Designing a nanobody against a bacterial HTH hxlR-type domain-containing protein

The target was a bacterial HTH hxlR-type domain-containing protein, with this sequence: MKNNLIQYERCATIEKIQKILGGKWKIEILYYLSLRTWRFGELQRQIGDITQSTLTKQLRELETDGFVSRYIYQEIPPKVEYSLTDLGKSFVPILQQMKQWGKENLPHDDNK

The starting nanobody, numbered sequentially along its chain, was: QVQLVESGGGLVRTGGSLRLSCAASGSDFSNSFWKWYRQAPGLQREWIATILEDGSVEYASSVEGRFTGSRENEETVYLYLNNLEPEDTAVYYCEVYPGSQQRFYWGQGTQVTVSS

This is the structural model for those sequences.
Amino acid sequence: MKNNLIQYERCATIEKIQKILGGKWKIEILYYLSLRTWRFGELQRQIGDITQSTLTKQLRELETDGFVSRYIYQEIPPKVEYSLTDLGKSFVPILQQMKQWGKENLPHDDNK
Amino acid sequence: QVQLVESGGGLVRTGGSLRLSCAASGSDFSNSFWKWYRQAPGLQREWIATILEDGSVEYASSVEGRFTGSRENEETVYLYLNNLEPEDTAVYYCEVYPGSQQRFYWGQGTQVTVSS
């Protein structure tokens, strides 16, 4: 082994977090769901530059990982809404800290 | 120790009004946002309003125009329920998401019953 490299043991907890949050839009999806319940089309329009197929995939991944719930109301036509599970809600304080850190440390330049 | 208590529920007739309150203590809530939910027996919990850190309020379409949320101060929010209908009968819950802590808090709920 080369003397000029120190290798740490891989942190299983961080690896799990990365797998859950690794989608391009997952932080933003979780943020908007923390604020209210959304229909698919409403959420897609709020994010703006996400494709339908990408939003579908990432919502399903978040649902499989236990962060998002999908509910179908029995009415005509059926209403489908997305919201956070209790696990998803427990992550919201971390999202709020990330937002505050960004406000304090990242540039405010919106390039417009 | 954080404590969160909802109050103000009761029995009212159709068309009546109530003011619900949610009071939190035991922490700094100045950078918090708050959510109101309700749950009728046998139904899923329904989000009804979010009161953001800046005091602005978002509403579910089912209650928009009839309910008004407001932040009294850093530790207390209200939900004004107007033009109540029997379908508004539920236990009303409040959640708080403090910016200074790594968890959220919820209360025991307050019962609202609307008679015809």

Every structure here, and every gain, loss or lack of change, was a computational estimate rather than a measurement.

We began with V57→T, in the binder's CDR2, where the valine had no stable contact with the target. The variant ranked about level with the starting design, which remained the baseline. Threonine, similar in shape but more polar, made no lasting contact either.

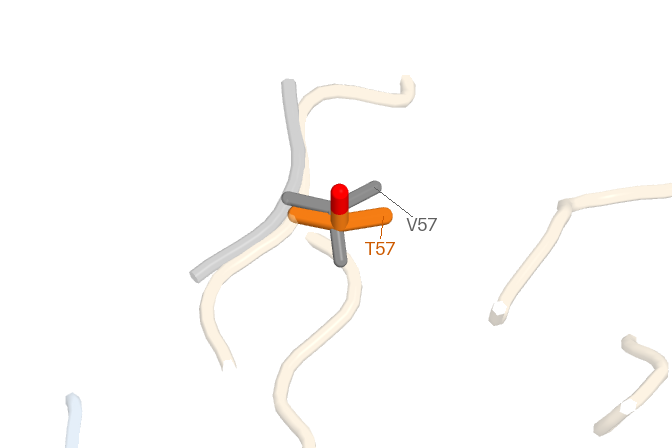
V57→T, with no target residue near enough to draw; close-ups show old side chains in gray, new ones in orange and target residues in blue. These views use one predicted model apiece and draw its polar contacts as dashes; only those that persist from model to model count as bonds in the text.

Next came Q102→G + F104→W, both in CDR3. The glutamine had grazed the target's P93 and Q97, and the phenylalanine had rested against its K89 and S90. This pair was expected to reduce affinity. The variant could not be placed reliably; the larger ring may have crowded the target helix, but the two mutations could not be separated.

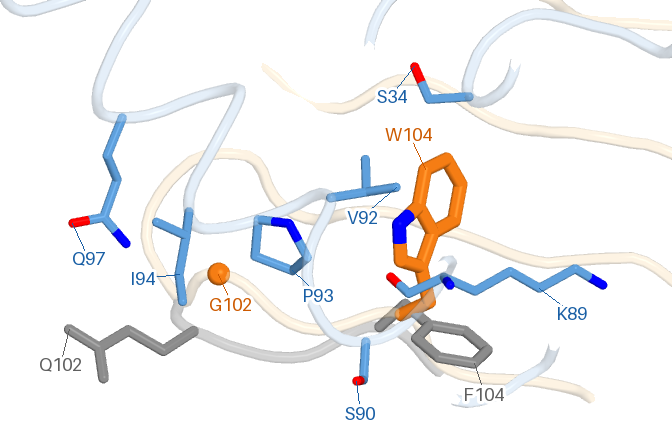
Q102→G + F104→W, with target residues including K89, S90, P93 and Q97.

E95→N + Q102→D altered the same glutamine, along with a CDR3 glutamate that formed a salt bridge with the target's K89. It ranked lower, and its binding mode was uncertain. Neutral asparagine cannot supply a charge to pair with lysine, a plausible cost, though the new aspartate may also have mattered.

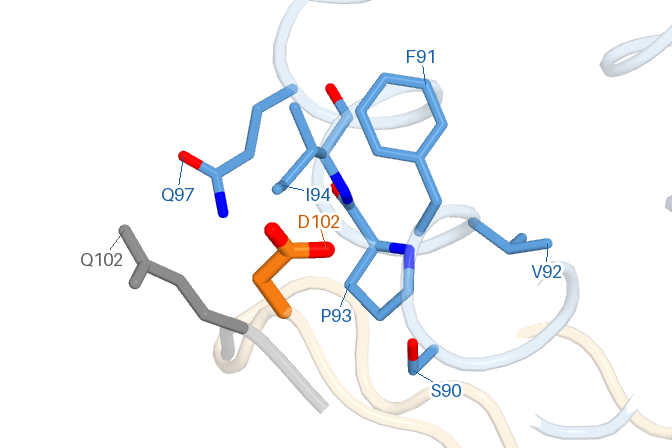
Q102→D, near target residues including S90, P93 and Q97.

F33→A changed a CDR1 ring that lay against the target's V92 and Q96. Affinity was expected to fall. No dependable pose emerged, and because this was a single mutation, it suggested that a methyl group could not replace the ring's broad nonpolar surface.

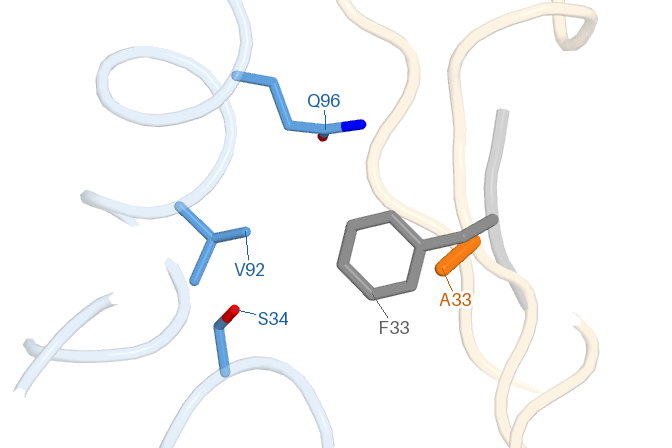
F33→A, with target residues S34, V92 and Q96.

In S100→A + Q102→G, the CDR3 serine had lacked a regular partner, while the glutamine had brushed the target's P93 and Q97. The variant ranked higher and became the baseline. A100 now lightly touched those two residues, G102 grazed P93, and the pose shifted. The binder's F33 left the target's V92 and Q96 for L35, binder K35 also settled against L35, and binder Y97 reached target P93. The hydrogen bond from binder Y37 to target K89 was lost. Smaller loop residues perhaps allowed a better seating, although neither mutation could be credited alone.

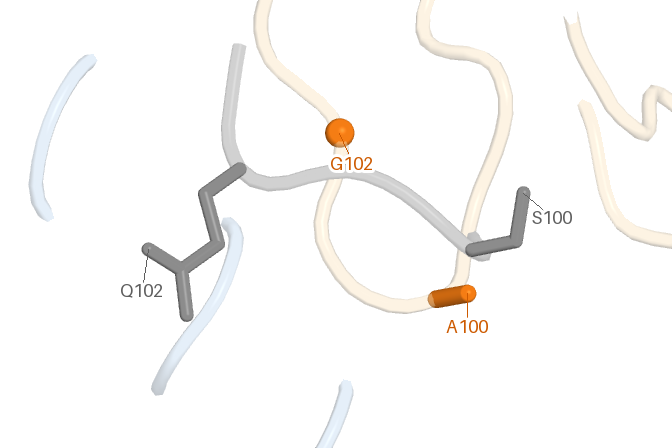
S100→A + Q102→G, with no target residue near enough to draw.

E58→D shortened a CDR2 side chain that made a salt bridge with the target's R36. This was expected to enhance affinity, and we carried it forward on top of A100 and G102. Aspartate kept the salt bridge and also nestled against the arginine, so the same charge on a shorter arm apparently fitted better.

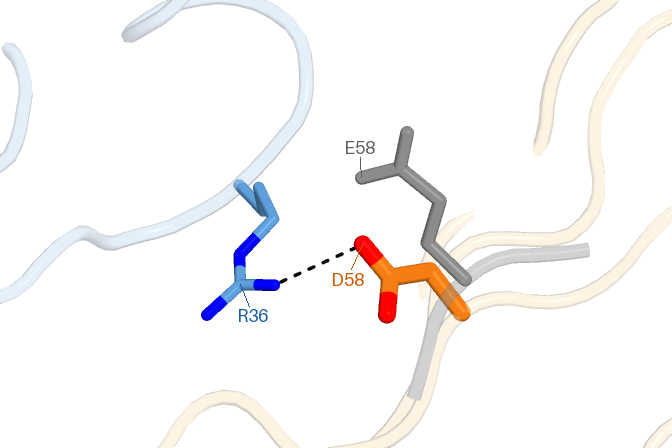
E58→D, beside target R36.

D58→L + Q101→N replaced that partner of target R36, plus a CDR3 glutamine that skimmed target Q97. The ranking dropped sharply. The complex could not be modelled with confidence, and the likelier cause was leucine, which offers arginine neither charge nor hydrogen bonds.

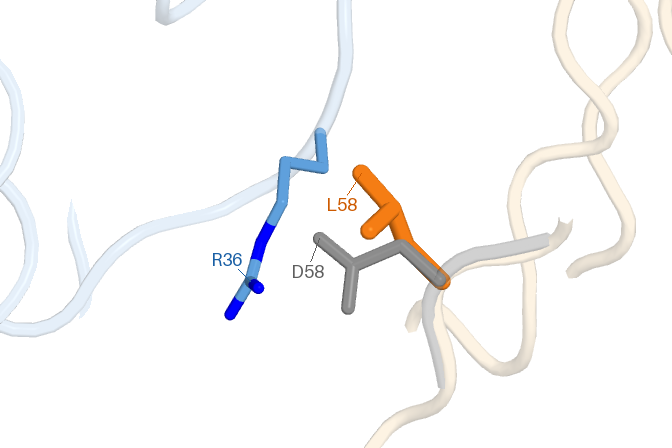
D58→L from the variant with Q101→N, beside target R36.

D58→L + P98→N combined the same replacement of target R36's partner with a change to a CDR3 proline that had no persistent contact. It ranked far lower, again without a trustworthy pose. Leucine was common to both variants, which strengthened the case against it without isolating it.

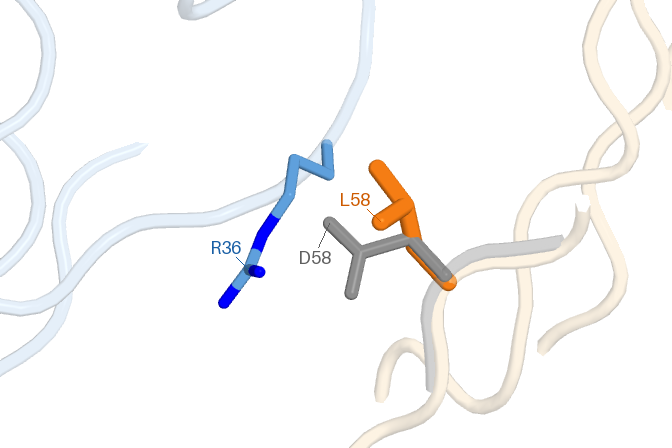
D58→L from the variant with P98→N, beside target R36.

We then came to F33→G + F104→Y. In the baseline, F33 leaned on the target's L35, and F104 on its K89 and V92. A large reduction in affinity was expected. The pose was unresolved; glycine removed the side chain entirely, echoing the alanine result, while the effect of tyrosine's hydroxyl remained unknown.

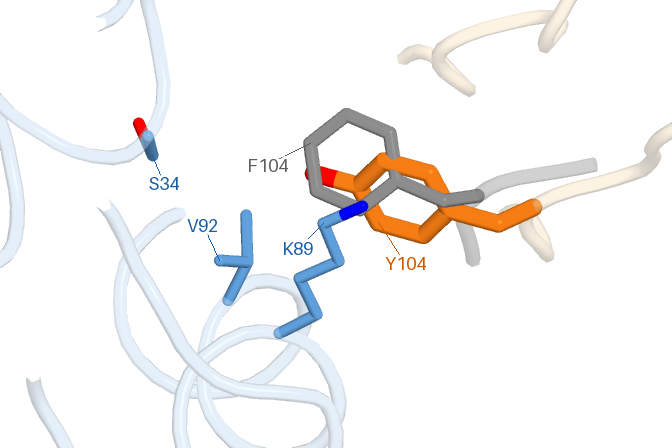
F104→Y, with target residues S34, K89 and V92.

F33→N + E95→Y changed both the ring on target L35 and the glutamate paired with target K89. This variant ranked far below the baseline and had no reliable placement. Giving up nonpolar packing, a salt bridge, or both could have accounted for that.

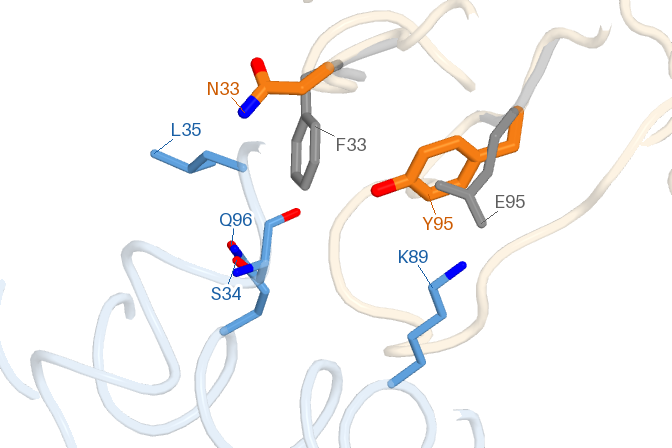
F33→N + E95→Y, with target residues S34, L35, K89 and Q96.

With F33→D + D58→S, the contacts at stake were those to the target's L35 and R36. Affinity was expected to drop steeply, and no convincing complex was found. Aspartate is a poor neighbor for leucine, and serine cannot balance arginine's charge, so either could have contributed.

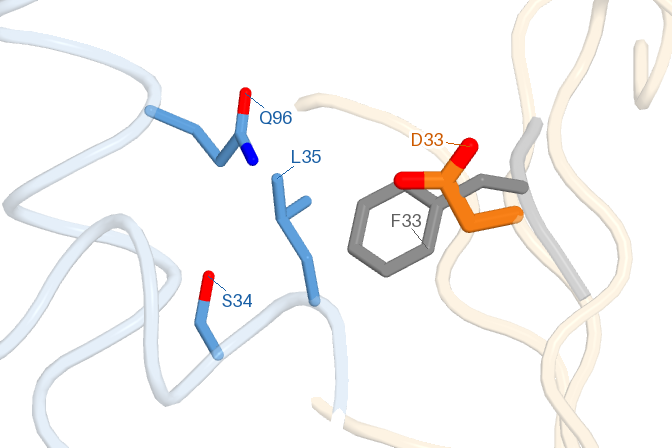
F33→D, with target residues S34, L35 and Q96.

F33→H + K35→N involved two CDR1 residues that both pressed on target L35; the lysine also hydrogen-bonded to the backbone of target S34. The pair ranked lower. H33 kept the L35 contact and bonded to the S34 backbone, while N35 bonded to the L35 backbone. The binder's T50 lost its own bond to that backbone and rested against target R36. The new hydrogen bonds perhaps failed to repay the loss of the lysine's packing and the threonine's bond.

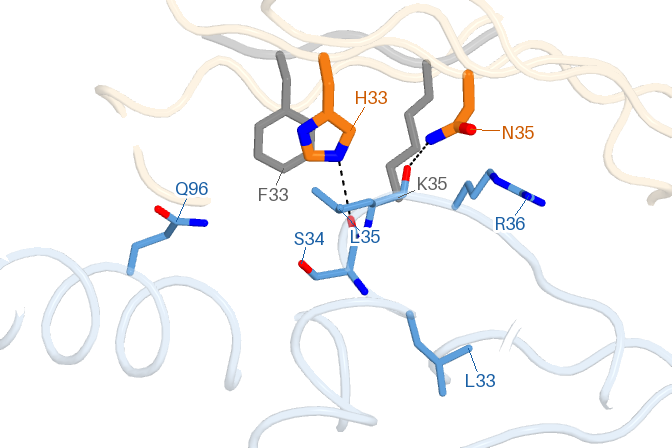
F33→H + K35→N, with target residues including S34, L35 and R36.

Y97→F + F104→W changed two CDR3 rings, the tyrosine lying across the target's V92, P93 and Q96, and the phenylalanine on its K89 and V92. The combination was expected to reduce affinity. Both new rings kept those partners, and W104 even added a hydrogen bond to the K89 backbone, so the contacts did not explain the decline. Tryptophan had now appeared in two lower-ranking variants, though never alone.

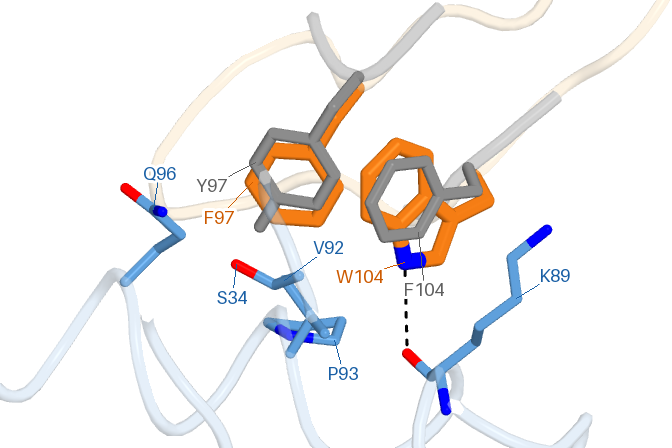
Y97→F + F104→W, with target residues including K89, V92, P93 and Q96.

D58→G + E95→D touched the salt bridges to the target's R36 and K89. The result was a far lower ranking, with the binder's position left in doubt. Glycine removed one charge, and aspartate may have been too short to deliver the other, although its separate effect was untested.

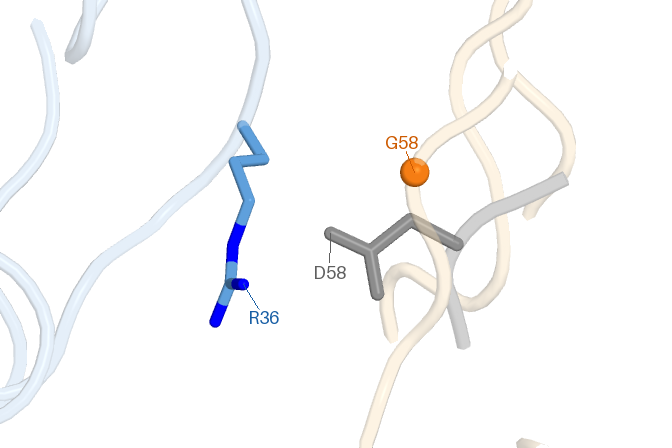
D58→G, beside target R36.

W34→F concerned a binder CDR1 residue with no sustained target contact. Affinity was expected to stay about the same, and the baseline was retained. The smaller ring likewise stayed out of the interface.

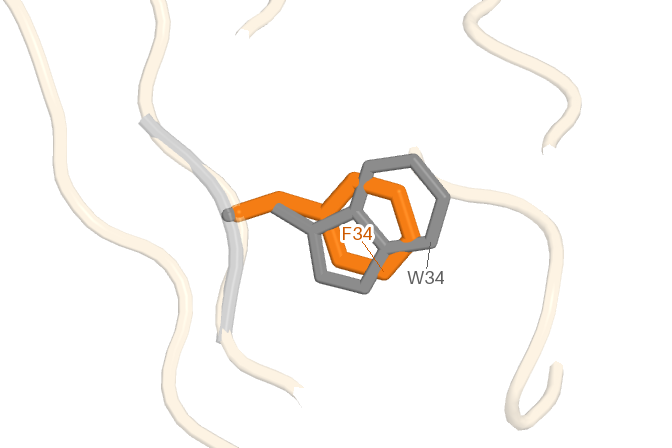
W34→F, with no target residue near enough to draw.

W34→F + V57→T joined two earlier mutations, at binder positions that had not engaged the target. Together they ranked higher and entered the baseline. Neither new residue made a stable contact, and each alone had been neutral, the threonine on an earlier baseline. The interface offered no explanation; a subtle effect within the nanobody was one possibility.

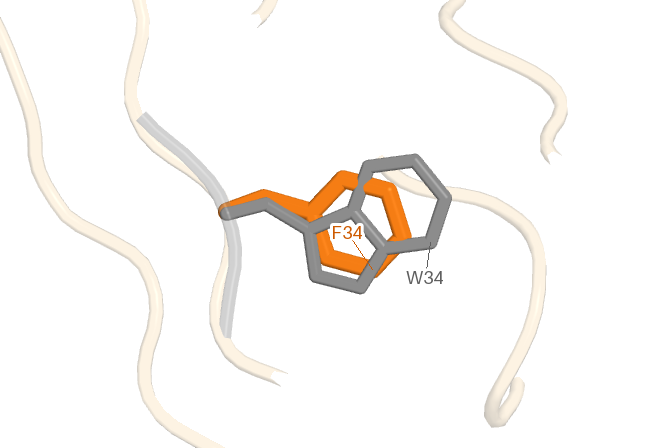
W34→F from the variant with V57→T, with no target residue near enough to draw.

F33→Y + P98→N changed the ring resting on target L35 and the CDR3 proline that lacked a steady partner. It was expected to enhance affinity and became the baseline. Y33 preserved the packing and added a hydrogen bond to the backbone of target S34, while N98 remained without a regular contact. Histidine had made these contacts too, but in a variant lacking the binder's K35. Tyrosine alongside that lysine plausibly helped, though freeing the loop from proline might have contributed.

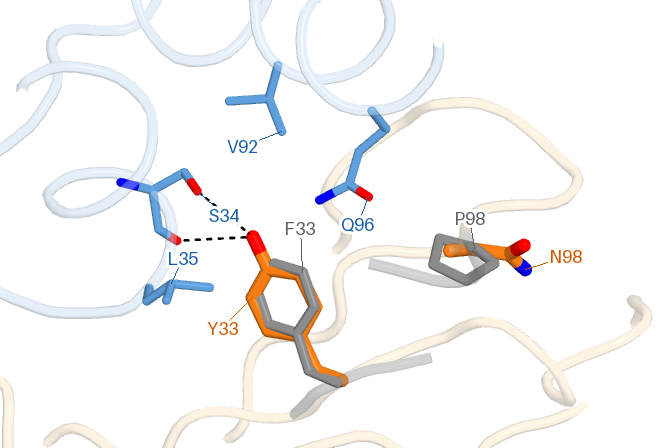
F33→Y + P98→N, with target residues S34, L35, V92 and Q96.

That variant was the best overall, carrying F33→Y + W34→F + V57→T + E58→D + P98→N + S100→A + Q102→G. It ranked far higher than the start, with moderate confidence in its predicted interface. Its sequence was: QVQLVESGGGLVRTGGSLRLSCAASGSDFSNSYFKWYRQAPGLQREWIATILEDGSTDYASSVEGRFTGSRENEETVYLYLNNLEPEDTAVYYCEVYNGAQGRFYWGQGTQVTVSS

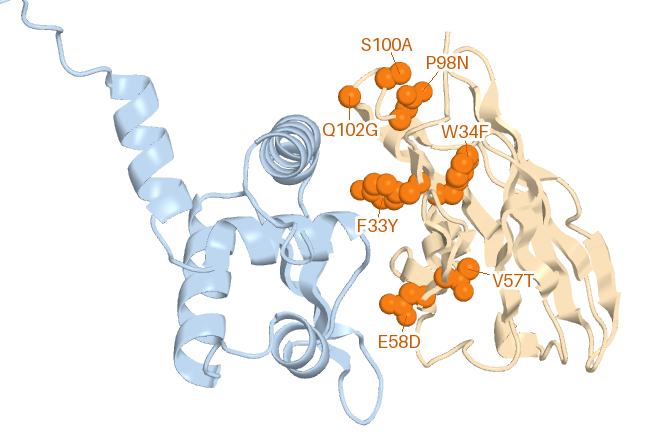
The final complex, with the target in pale blue, the binder in pale orange and side chains differing from the start as orange spheres.

So what did this target want? Around its S34 and L35, the predictions favored packing combined with backbone hydrogen bonds, supplied by the binder's Y33 and K35, with T50 adding a backbone bond. For its R36 they favored an acid at binder position 58, aspartate over glutamate, with the binder's W47 against R36 and T37. Along the target helix from K89 to Q96, they favored the binder's E95 for charge pairing, its Y97 and F104 for aromatic packing, and small residues at 100 and 102. Framework Q44 met target Y71 and framework E46 paired with target K79, but neither was varied.

The predictions argued against small or non-aromatic residues at binder position 33, uncharged ones at 58, and replacing K35 or E95 or enlarging F104. Most of those warnings came from paired mutations, so they applied most firmly to the combinations tried. An extra hydrogen bond did not guarantee a higher ranking, and every favored variant kept both the ring at 33 and the acids facing the target's R36 and K89.